The surface this nanobody covers is a patch of β-strands and neighboring loops, with a stretch of helix at its edge. It mixes aromatic side chains with many acidic ones and a few basic ones, and it belongs to peptide methionine sulfoxide reductase from Pseudomonas.

Here is the target, which may be one domain of the protein: MEDQRSKLINKIPLGTSKAKAFGRTYSISRSDFNTGKSIKVYAEELGGTDFISFNYYITENTALLKPCEMPQDKVMSFLREFELITQSS

And here is the starting nanobody: QLQLVESGGGLVQPGGSLRLSCEASGFTDSYMGMGWYRQAPGKQRELVAYIFIYGTTNYADSVKGRFTISRDNAKNTVYLQMNSLRPEDTAIYYCAKRDPRSYDPRAYYWGKGTPVTVSS

Predicted starting complex, target first:
Amino acid sequence: MEDQRSKLINKIPLGTSKAKAFGRTYSISRSDFNTGKSIKVYAEELGGTDFISFNYYITENTALLKPCEMPQDKVMSFLREFELITQSS
Amino acid sequence: QLQLVESGGGLVQPGGSLRLSCEASGFTDSYMGMGWYRQAPGKQRELVAYIFIYGTTNYADSVKGRFTISRDNAKNTVYLQMNSLRPEDTAIYYCAKRDPRSYDPRAYYWGKGTPVTVSS
């Protein structure tokens, strides 16, 4: 049973979209594998150089968030702070 | 010791071309993103071009269509091909490598810079 992290990650649509976090705009990409049990998320700052990269693995008993060579707190801060730019105005 | 070494700067006429190189040494994460900033006298340093770890590129609006960043993974080197140069491109160009382990998104390793002058 996964709760808070899965809820945050599942706000991210499959494929490429845009999000704001930390006063910056990112291109965010989600790819799902193994029938949704393996999720890759990768974001790059538009007009800048920051990035977020992690894998999320779901097993029958647990879930594992694995950052790609960056602090876990950076990934979690991004997941808590981001807002998708999916609504046209 | 961690080092970024720029080369390829110089004097060129408007409309001309230059190719900058930046070789990274002493880094264990050869895929980490790298790019170019520039600073003209009396102005703030600005991003010119950046290549991310998976190859996506990002350019300042003022250089789009004229500059191309590329990478040679075997040499740990990034290049900036600068075409159709204009006097406003005159600056010191700095190679920058993102430190992915820092919480600070502006934590870079910097080269010493290579000067580029575009004048008739």
């Amino acid at each position: 049973m996964e709760d808070q992290r899965s809820k945050l990650i599942n706000k991210i649509p499959l494929g490429t979209s845009k999000a704001k976090a930390f006063g910056r705009t990112y291109s965010i990409s989600r790819s799902d594998f193994n029938t949704g049990k393996s999720i890759k998320v990768y974001a790059e700052e538009l007009g800048g150089t920051d990035f977020i990269s992690f894998n999320y693995y779901i097993t029958e008993n647990t879930a594992l968030l694995k950052p790609c060579e960056m602090p876990q707190d950076k990934v979690m801060s991004f997941l808590r702070e981001f807002e998708l730019i999916t609504q046209s105005s | 010791q961690l080092q970024l070494v720029e080369s390829g700067g110089g004097l060129v006429q408007p409309g001309g071309s230059l190719r900058l190189s930046c070789e990274a040494s002493g880094f264990t994460d050869s895929y980490m993103g790298m790019g170019w900033y520039r600073q003209a006298p009396g102005k703030q340093r600005e991003l010119v071009a950046y290549i991310f770890i998976y190859g996506t590129t990002n350019y300042a609006d003022s250089v789009k269509g004229r500059f191309t960043i590329s990478r040679d993974n075997a040499k740990n080197t990034v290049y900036l091909q600068m075409n159709s140069l204009r006097p406003e491109d005159t600056a010191i160009y700095y190679c920058a490598k993102r430190d992915p382990r820092s919480y600070d998104p502006r934590a870079y390793y910097w080269g010493k810079g290579t000067p580029v002058t575009v004048s008739s």

The structures we discuss are computed, and every effect on binding is a prediction drawn from them, not a measurement. Residues are numbered sequentially along each chain, without an antibody numbering scheme. Each design is made from, and compared with, the best one so far, which we call the reference.

We begin in the binder's CDR2, where aspartate in place of Thr56 is predicted to be harmful. The threonine rests against the target's Glu44 and hydrogen-bonds to it, while the aspartate design has no reliable bound arrangement. A likely reason is that a hydrogen-bond donor has become a negative charge facing another negative charge.

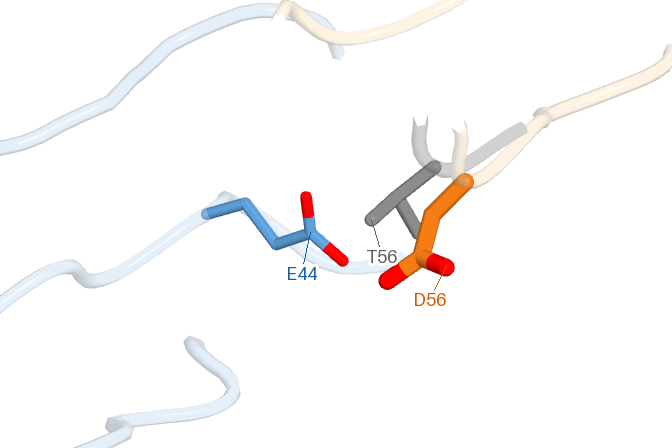
Aspartate in place of Thr56 beside target Glu44, with the old side chain gray, the new one orange and target residues blue. These views use one predicted model apiece and draw its polar contacts as dashes; the discussion ignores those that don't recur across predictions.

With glycine in place of Phe52, also in CDR2, predicted affinity is lower. The phenyl ring lies against the target's Glu44 and Thr49, and without it the binder cannot be placed with confidence. Glycine has no side chain, so it probably leaves that surface uncovered.

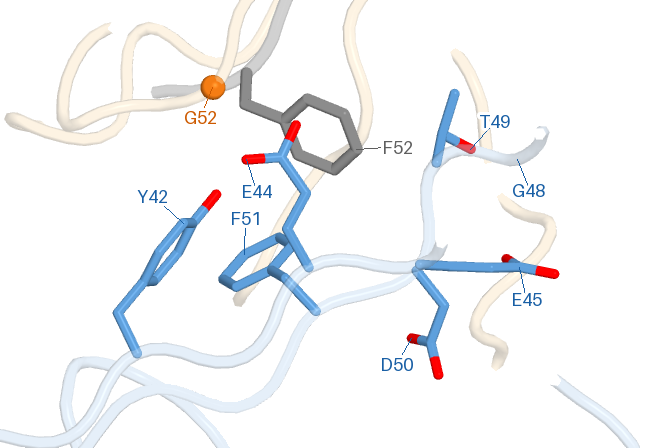
Glycine in place of Phe52, with target residues including Glu44, Thr49 and Phe51.

Over in CDR3, proline in place of Tyr103 is predicted to be harmless, though no gain. The tyrosine touches the target's Pro71 and Asp73 and hydrogen-bonds to the latter. Proline makes no lasting contact, but the binder's Met32 now meets target Phe51, which may offset the loss. We keep the tyrosine.

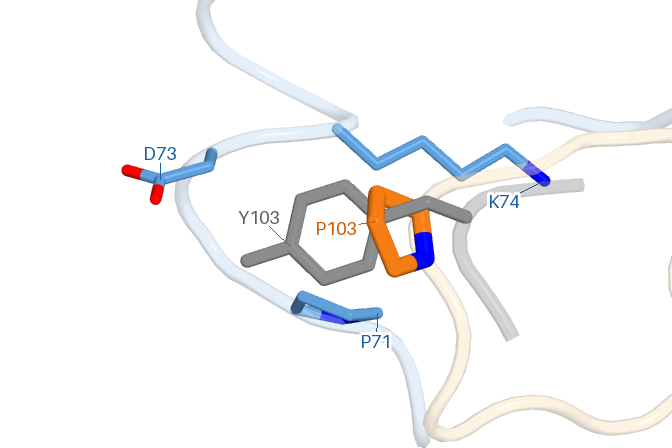
Proline in place of Tyr103, near target Pro71, Asp73 and Lys74.

Asparagine in place of Pro100, in the same loop, leaves predicted affinity about the same. Proline's packing against target Phe51 gives way to a hydrogen bond with the backbone of target Glu69, and the binder's Asp29 no longer sits close to that glutamate's like charge. The trade appears even, so the reference stands.

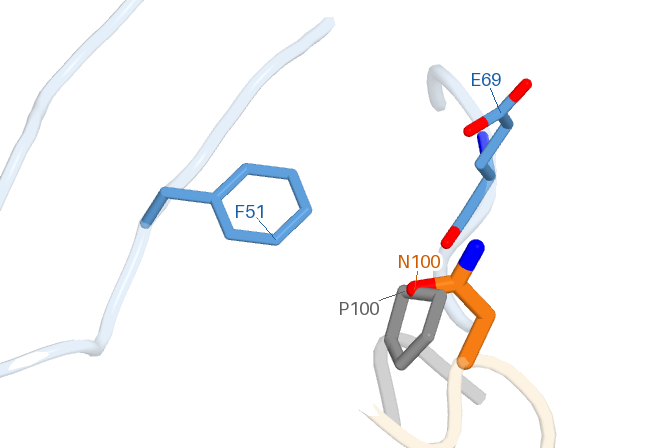
Asparagine in place of Pro100, with target Phe51 and Glu69.

Leucine in place of Pro105 is computed to be unfavorable. This CDR3 proline nestles against the target's Arg24 and Asp50, whereas the leucine design finds no dependable fit. Both side chains are nonpolar, so proline's compact shape or its restraint on the backbone may be what counts.

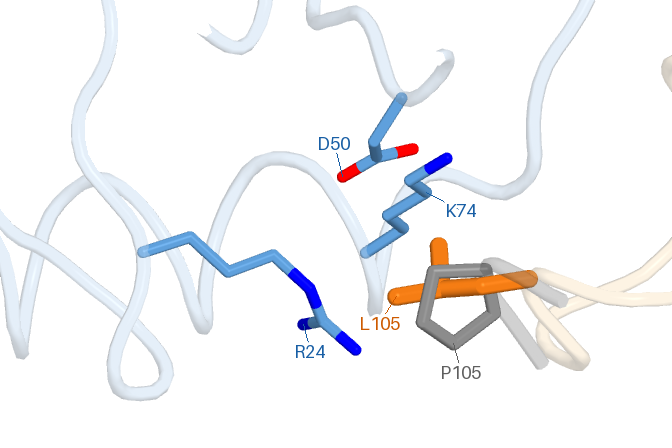
Leucine in place of Pro105, near target Arg24, Asp50 and Lys74.

Back in CDR2, asparagine in place of Phe52 is predicted to be harmful. We lose the ring that covers target Glu44 and Thr49, and the modeled complex becomes uncertain. Taken with the glycine result, this suggests that small or polar residues cannot supply the broad packing face needed here.

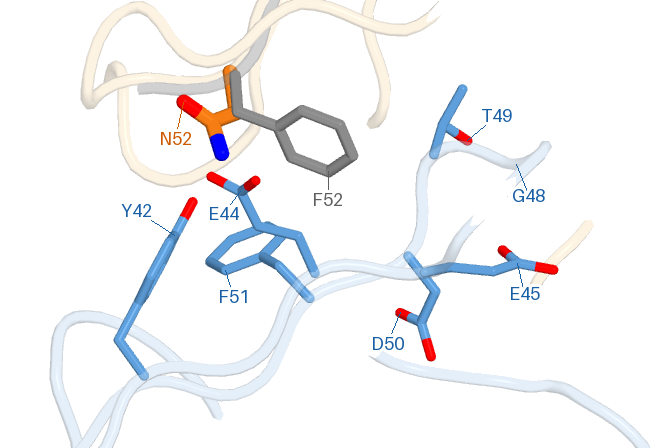
Asparagine in place of Phe52, laid onto the earlier design's pose, near target Glu44 and Thr49.

Now we pair swaps in CDR3, glutamine in place of Ser102 and serine in place of Asp104, and predicted affinity is higher. Ser102 only grazes target Lys74, the glutamine only grazes target Pro71 and Lys74, and position 104 has no steady contact before or after.

The clearer change is in the binder's Tyr103, between them. It gives up its packing on target Pro71 and its hydrogen bond to Asp73, and instead leans on Lys74 and bonds to Ser77 in the target's helix. The swaps may work by resettling the loop, though we cannot credit either alone. Both enter the new reference.

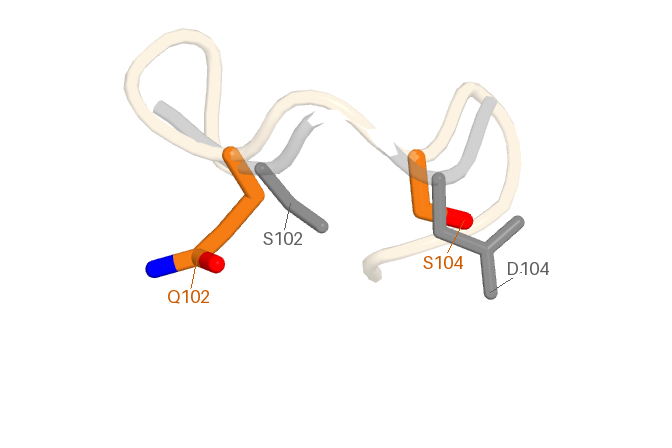
Glutamine in place of Ser102 and serine in place of Asp104, with no target residue near enough to draw.

Glycine in place of Pro105, together with leucine in place of Tyr108, is computed to be unfavorable. In the reference's CDR3, the proline sits against target Arg24 and Asp50, and the tyrosine both touches and hydrogen-bonds to target Thr49. The new design has no trustworthy placement. A looser loop, a missing hydroxyl or both could be responsible.

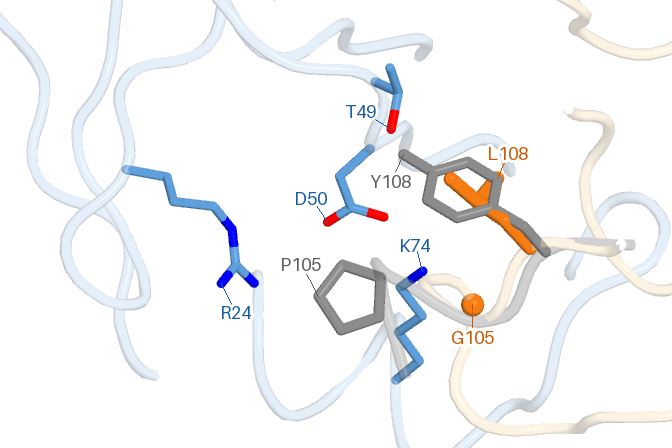
Glycine in place of Pro105 and leucine in place of Tyr108, laid onto the earlier pose, with target Arg24, Thr49 and Asp50.

In CDR1, glycine in place of Asp29 lowers predicted affinity. The aspartate merely brushes the target's Glu69, yet without it no convincing complex emerges. We might expect removing an acid near another acid to help, so the contacts do not explain this result.

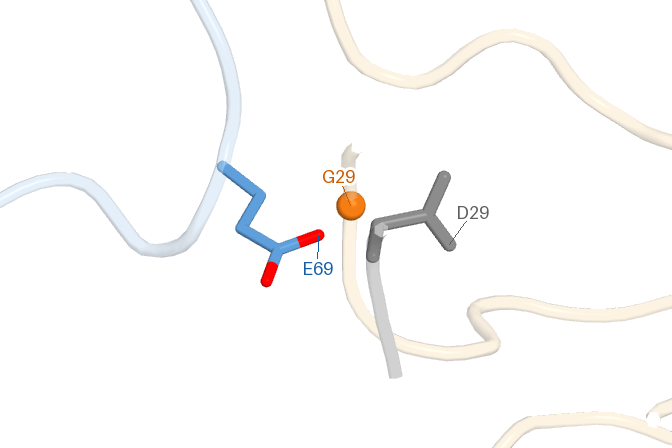
Glycine in place of Asp29, near target Glu69.

Lysine in place of Arg98, in CDR3, is predicted to be helpful. On the target, the arginine forms a salt bridge with Asp50, bonds to the backbone of Thr49 and lies against Phe51, but it also comes close to the positive Lys74. Lysine keeps the backbone bond and the Phe51 contact, and adds packing and further hydrogen bonding at Thr49. The salt bridge goes, and so does the close approach of like charges. A slimmer side chain seems to fit this loop better, and Lys98 joins the reference.

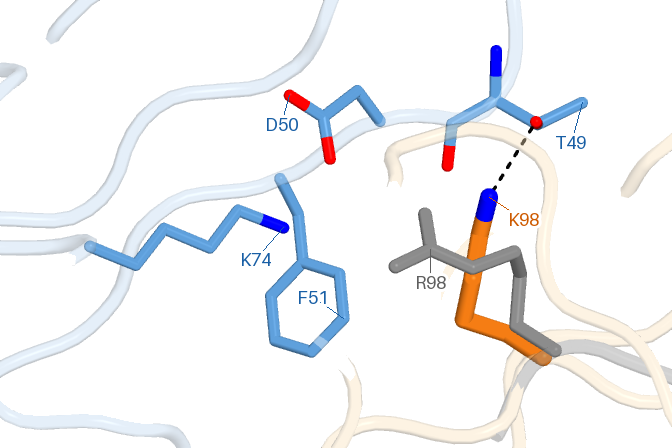
Lysine in place of Arg98, among target Thr49, Asp50, Phe51 and Lys74.

With glycine in place of Met32, in CDR1, predicted affinity is much higher. Neither residue holds a steady contact with the target, so we look next door. The binder's Tyr31 now packs against target Cys68 and Glu69 and uses its backbone to hydrogen-bond to Glu69. Meanwhile, binder Ser30 loses a hydrogen bond to that glutamate, and binder Ile53 comes off target Tyr42. Glycine's small size and backbone freedom plausibly let CDR1 settle against this target loop. We carry the swap forward.

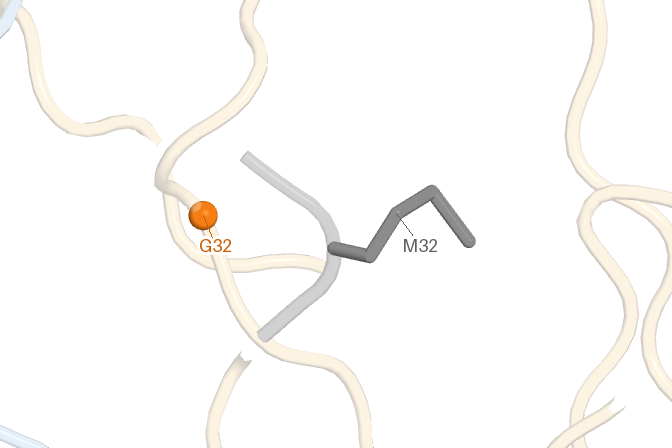
Glycine in place of Met32, with the old binder laid onto the new pose and no target residue near enough to draw.

Aspartate in place of Tyr31 in CDR1, with tryptophan in place of Gln102 in CDR3, is computed to be strongly unfavorable. The aspartate gains a salt bridge to target Lys40 and a hydrogen bond to target Ser53, but abandons the tyrosine's contacts with Cys68 and Glu69. The tryptophan presses on target Lys74, which glutamine only skims. Elsewhere some packing is gained, while binder Asn58 and Lys98 lose their bonds to the target backbone at Glu45 and Thr49, respectively. The losses apparently outweigh the gains, but we cannot divide the blame between the swaps.

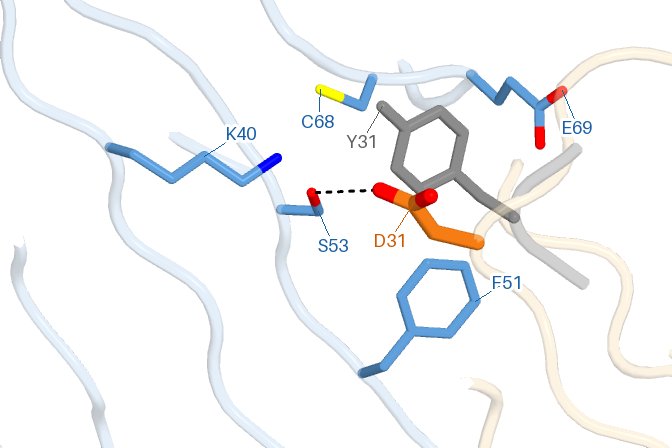
Aspartate in place of Tyr31, with target Lys40, Phe51, Ser53, Cys68 and Glu69.

Glutamate in place of Tyr50, in CDR2, is predicted to be very harmful. The tyrosine lies against target Thr49, and the glutamate design cannot be positioned reliably. It probably suffers both from losing the ring and from bringing a negative charge toward an already acidic region.

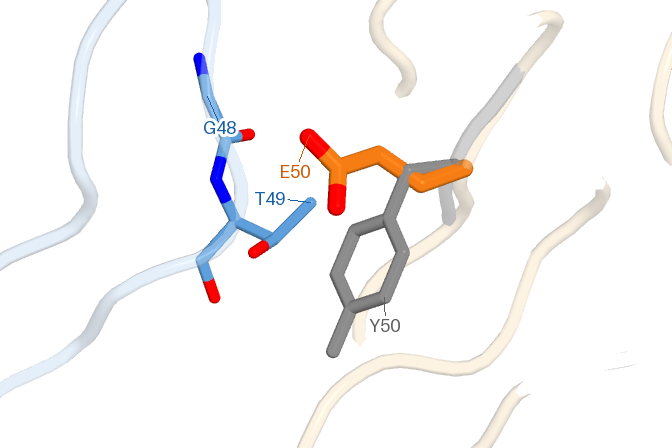
Glutamate in place of Tyr50, laid onto the earlier pose, beside target Gly48 and Thr49.

Predicted affinity is far lower with phenylalanine in place of Tyr54 in CDR2 and lysine in place of Arg106 in CDR3. Phenylalanine still meets target Tyr42, but lacks the hydroxyl to bond with target Lys40. The arginine, although near the target's positive Arg24, forms a salt bridge with target Glu45, while the lysine makes no lasting contact. Each conservative-looking swap thus removes a polar link, and either could matter.

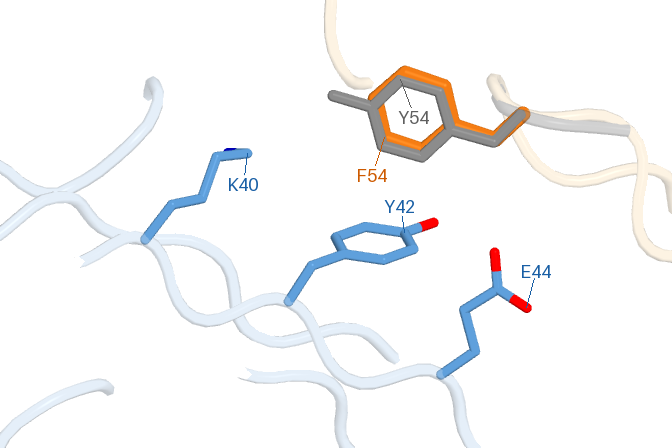
Phenylalanine in place of Tyr54, with target Lys40, Tyr42 and Glu44.

Leucine in place of Arg101, in CDR3, is computed to be highly unfavorable. The arginine's backbone hydrogen-bonds to the backbone of target Glu69, whereas leucine simply rests against that residue. Binder Lys98 also loses its packing on target Thr49. Leucine has the same backbone groups, so we infer that the side chain influences how the loop presents them.

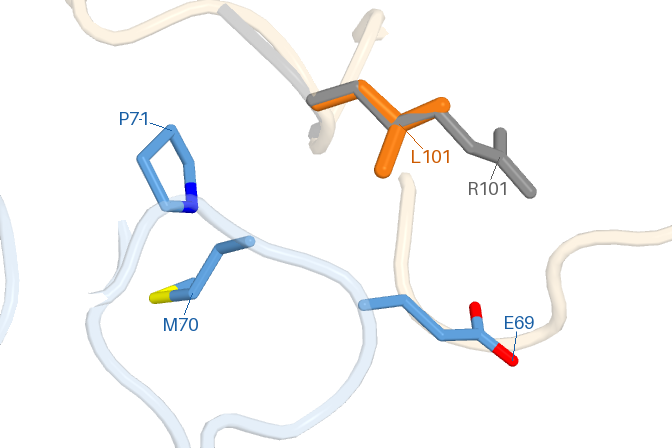
Leucine in place of Arg101, near target Glu69, Met70 and Pro71.

Combining isoleucine in place of Tyr31 with leucine in place of Phe52 is predicted to be very harmful. In the reference, the CDR1 tyrosine spans target Phe51, Ser53, Cys68 and Glu69, and the CDR2 phenylalanine covers target Glu44 and Thr49. With both rings replaced by smaller, branched side chains, the binding mode is unresolved. Lost packing is a plausible cause, though this design alone cannot tell us where.

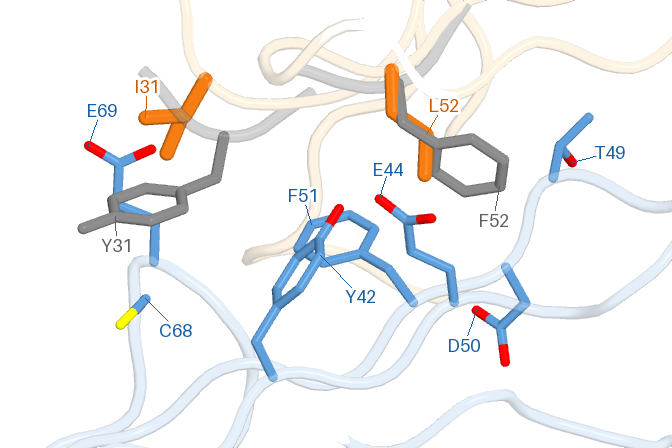
Isoleucine in place of Tyr31 and leucine in place of Phe52, laid onto the earlier pose, with target Glu44, Thr49, Phe51, Cys68 and Glu69.

In CDR3, methionine in place of Pro100 plus arginine in place of Pro105 gives much lower predicted affinity. Locally, both look reasonable. Methionine keeps the contacts with target Phe51 and Glu69 and reaches Met70, while arginine trades target Arg24 for Phe22 and adds a salt bridge to Asp50. CDR2 gains some packing too. However, binder Lys98 leaves target Phe51, and binder Arg101 loses its backbone bond to target Glu69. One or both prolines may hold a loop shape that is worth more than the added contacts.

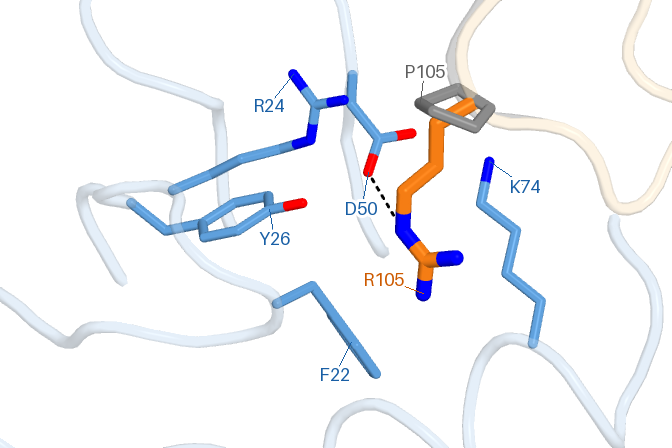
Arginine in place of Pro105, with target residues including Phe22, Arg24 and Asp50.

Valine in place of Tyr50 is computed to be strongly unfavorable. The CDR2 ring that meets target Thr49 is gone, and no well-defined complex results. Since uncharged valine fares badly, as glutamate does, charge cannot be the whole story, and the position probably needs tyrosine's reach and flat face.

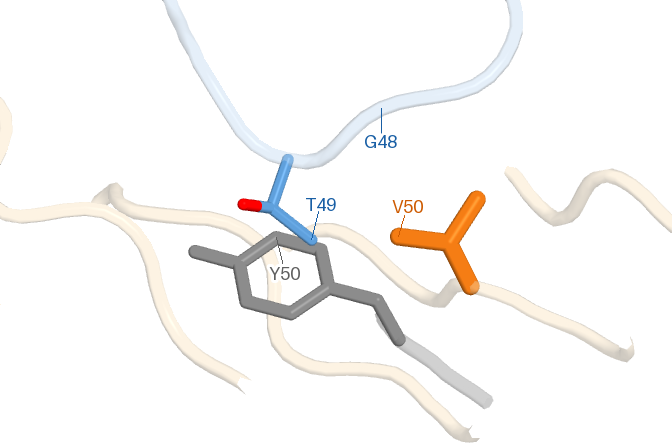
Valine in place of Tyr50, laid onto the earlier pose, beside target Gly48 and Thr49.

Isoleucine in place of Tyr31, on its own, is predicted to be harmless, with no real change from the reference. It loses target Ser53, but keeps the packing on target Phe51, Cys68 and Glu69 and the backbone bond to Glu69, while a few other contacts shift. A nonpolar side chain that preserves these contacts seems sufficient. That points to leucine at binder position 52, alone or in combination, as the trouble in the earlier pairing. We retain Tyr31.

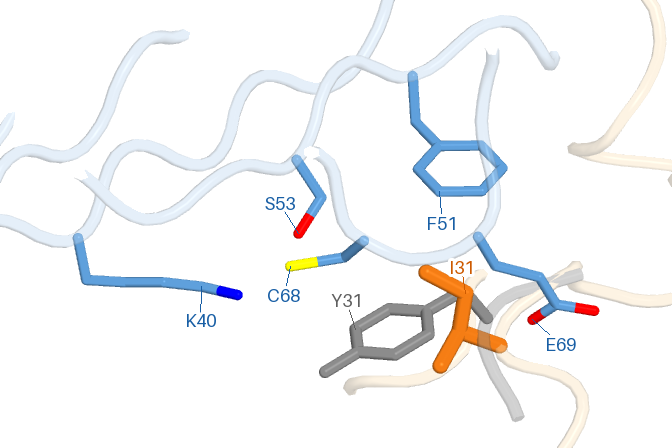
Isoleucine in place of Tyr31, with target Lys40, Phe51, Ser53, Cys68 and Glu69.

The best design overall therefore carries Gly32, Lys98, Gln102 and Ser104, and its predicted affinity is much higher than the starting design's, with a confidently modeled interface. Its sequence is: QLQLVESGGGLVQPGGSLRLSCEASGFTDSYGGMGWYRQAPGKQRELVAYIFIYGTTNYADSVKGRFTISRDNAKNTVYLQMNSLRPEDTAIYYCAKKDPRQYSPRAYYWGKGTPVTVSS

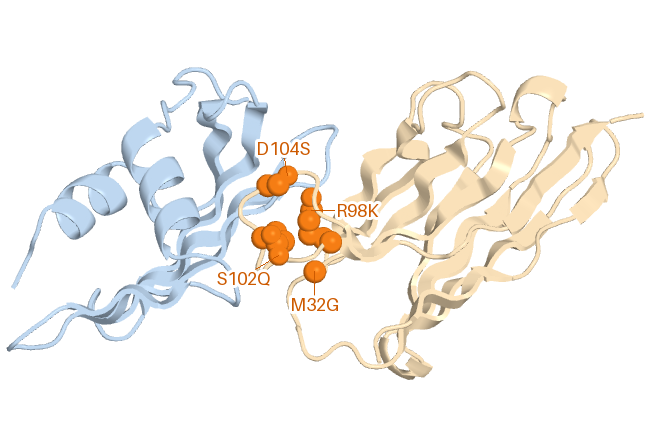
The whole final complex, with the target pale blue, the binder pale orange and the side chains that differ from the start as orange spheres.

So what does this target want? Around its Glu44 and Thr49, the predictions favor aromatic rings at binder positions 50 and 52, a neutral hydrogen-bond donor such as threonine at 56, and lysine over arginine at 98. The binder's Leu47, Asn58 and Tyr108 complete the modeled grip on that loop. At the target's Cys68 and Glu69, they favor tyrosine or isoleucine at binder position 31, glycine beside it at 32, and Arg101 with its backbone bond intact. They also favor keeping binder Pro105, the Gln102 and Ser104 pair, and Tyr54 and Arg106 with their polar links, although each pair is tested only together. Binder positions 100 and 103 each tolerate the single swap tried in the starting design.

The predictions argue against acids at binder positions 50 and 56, against shrinking the rings at 50 and 52, and against glycine at 29. They also caution against gaining a salt bridge at the expense of hydrogen bonds to the target's backbone: on this surface, how the binder's loops sit appears to matter more than how many charges they pair.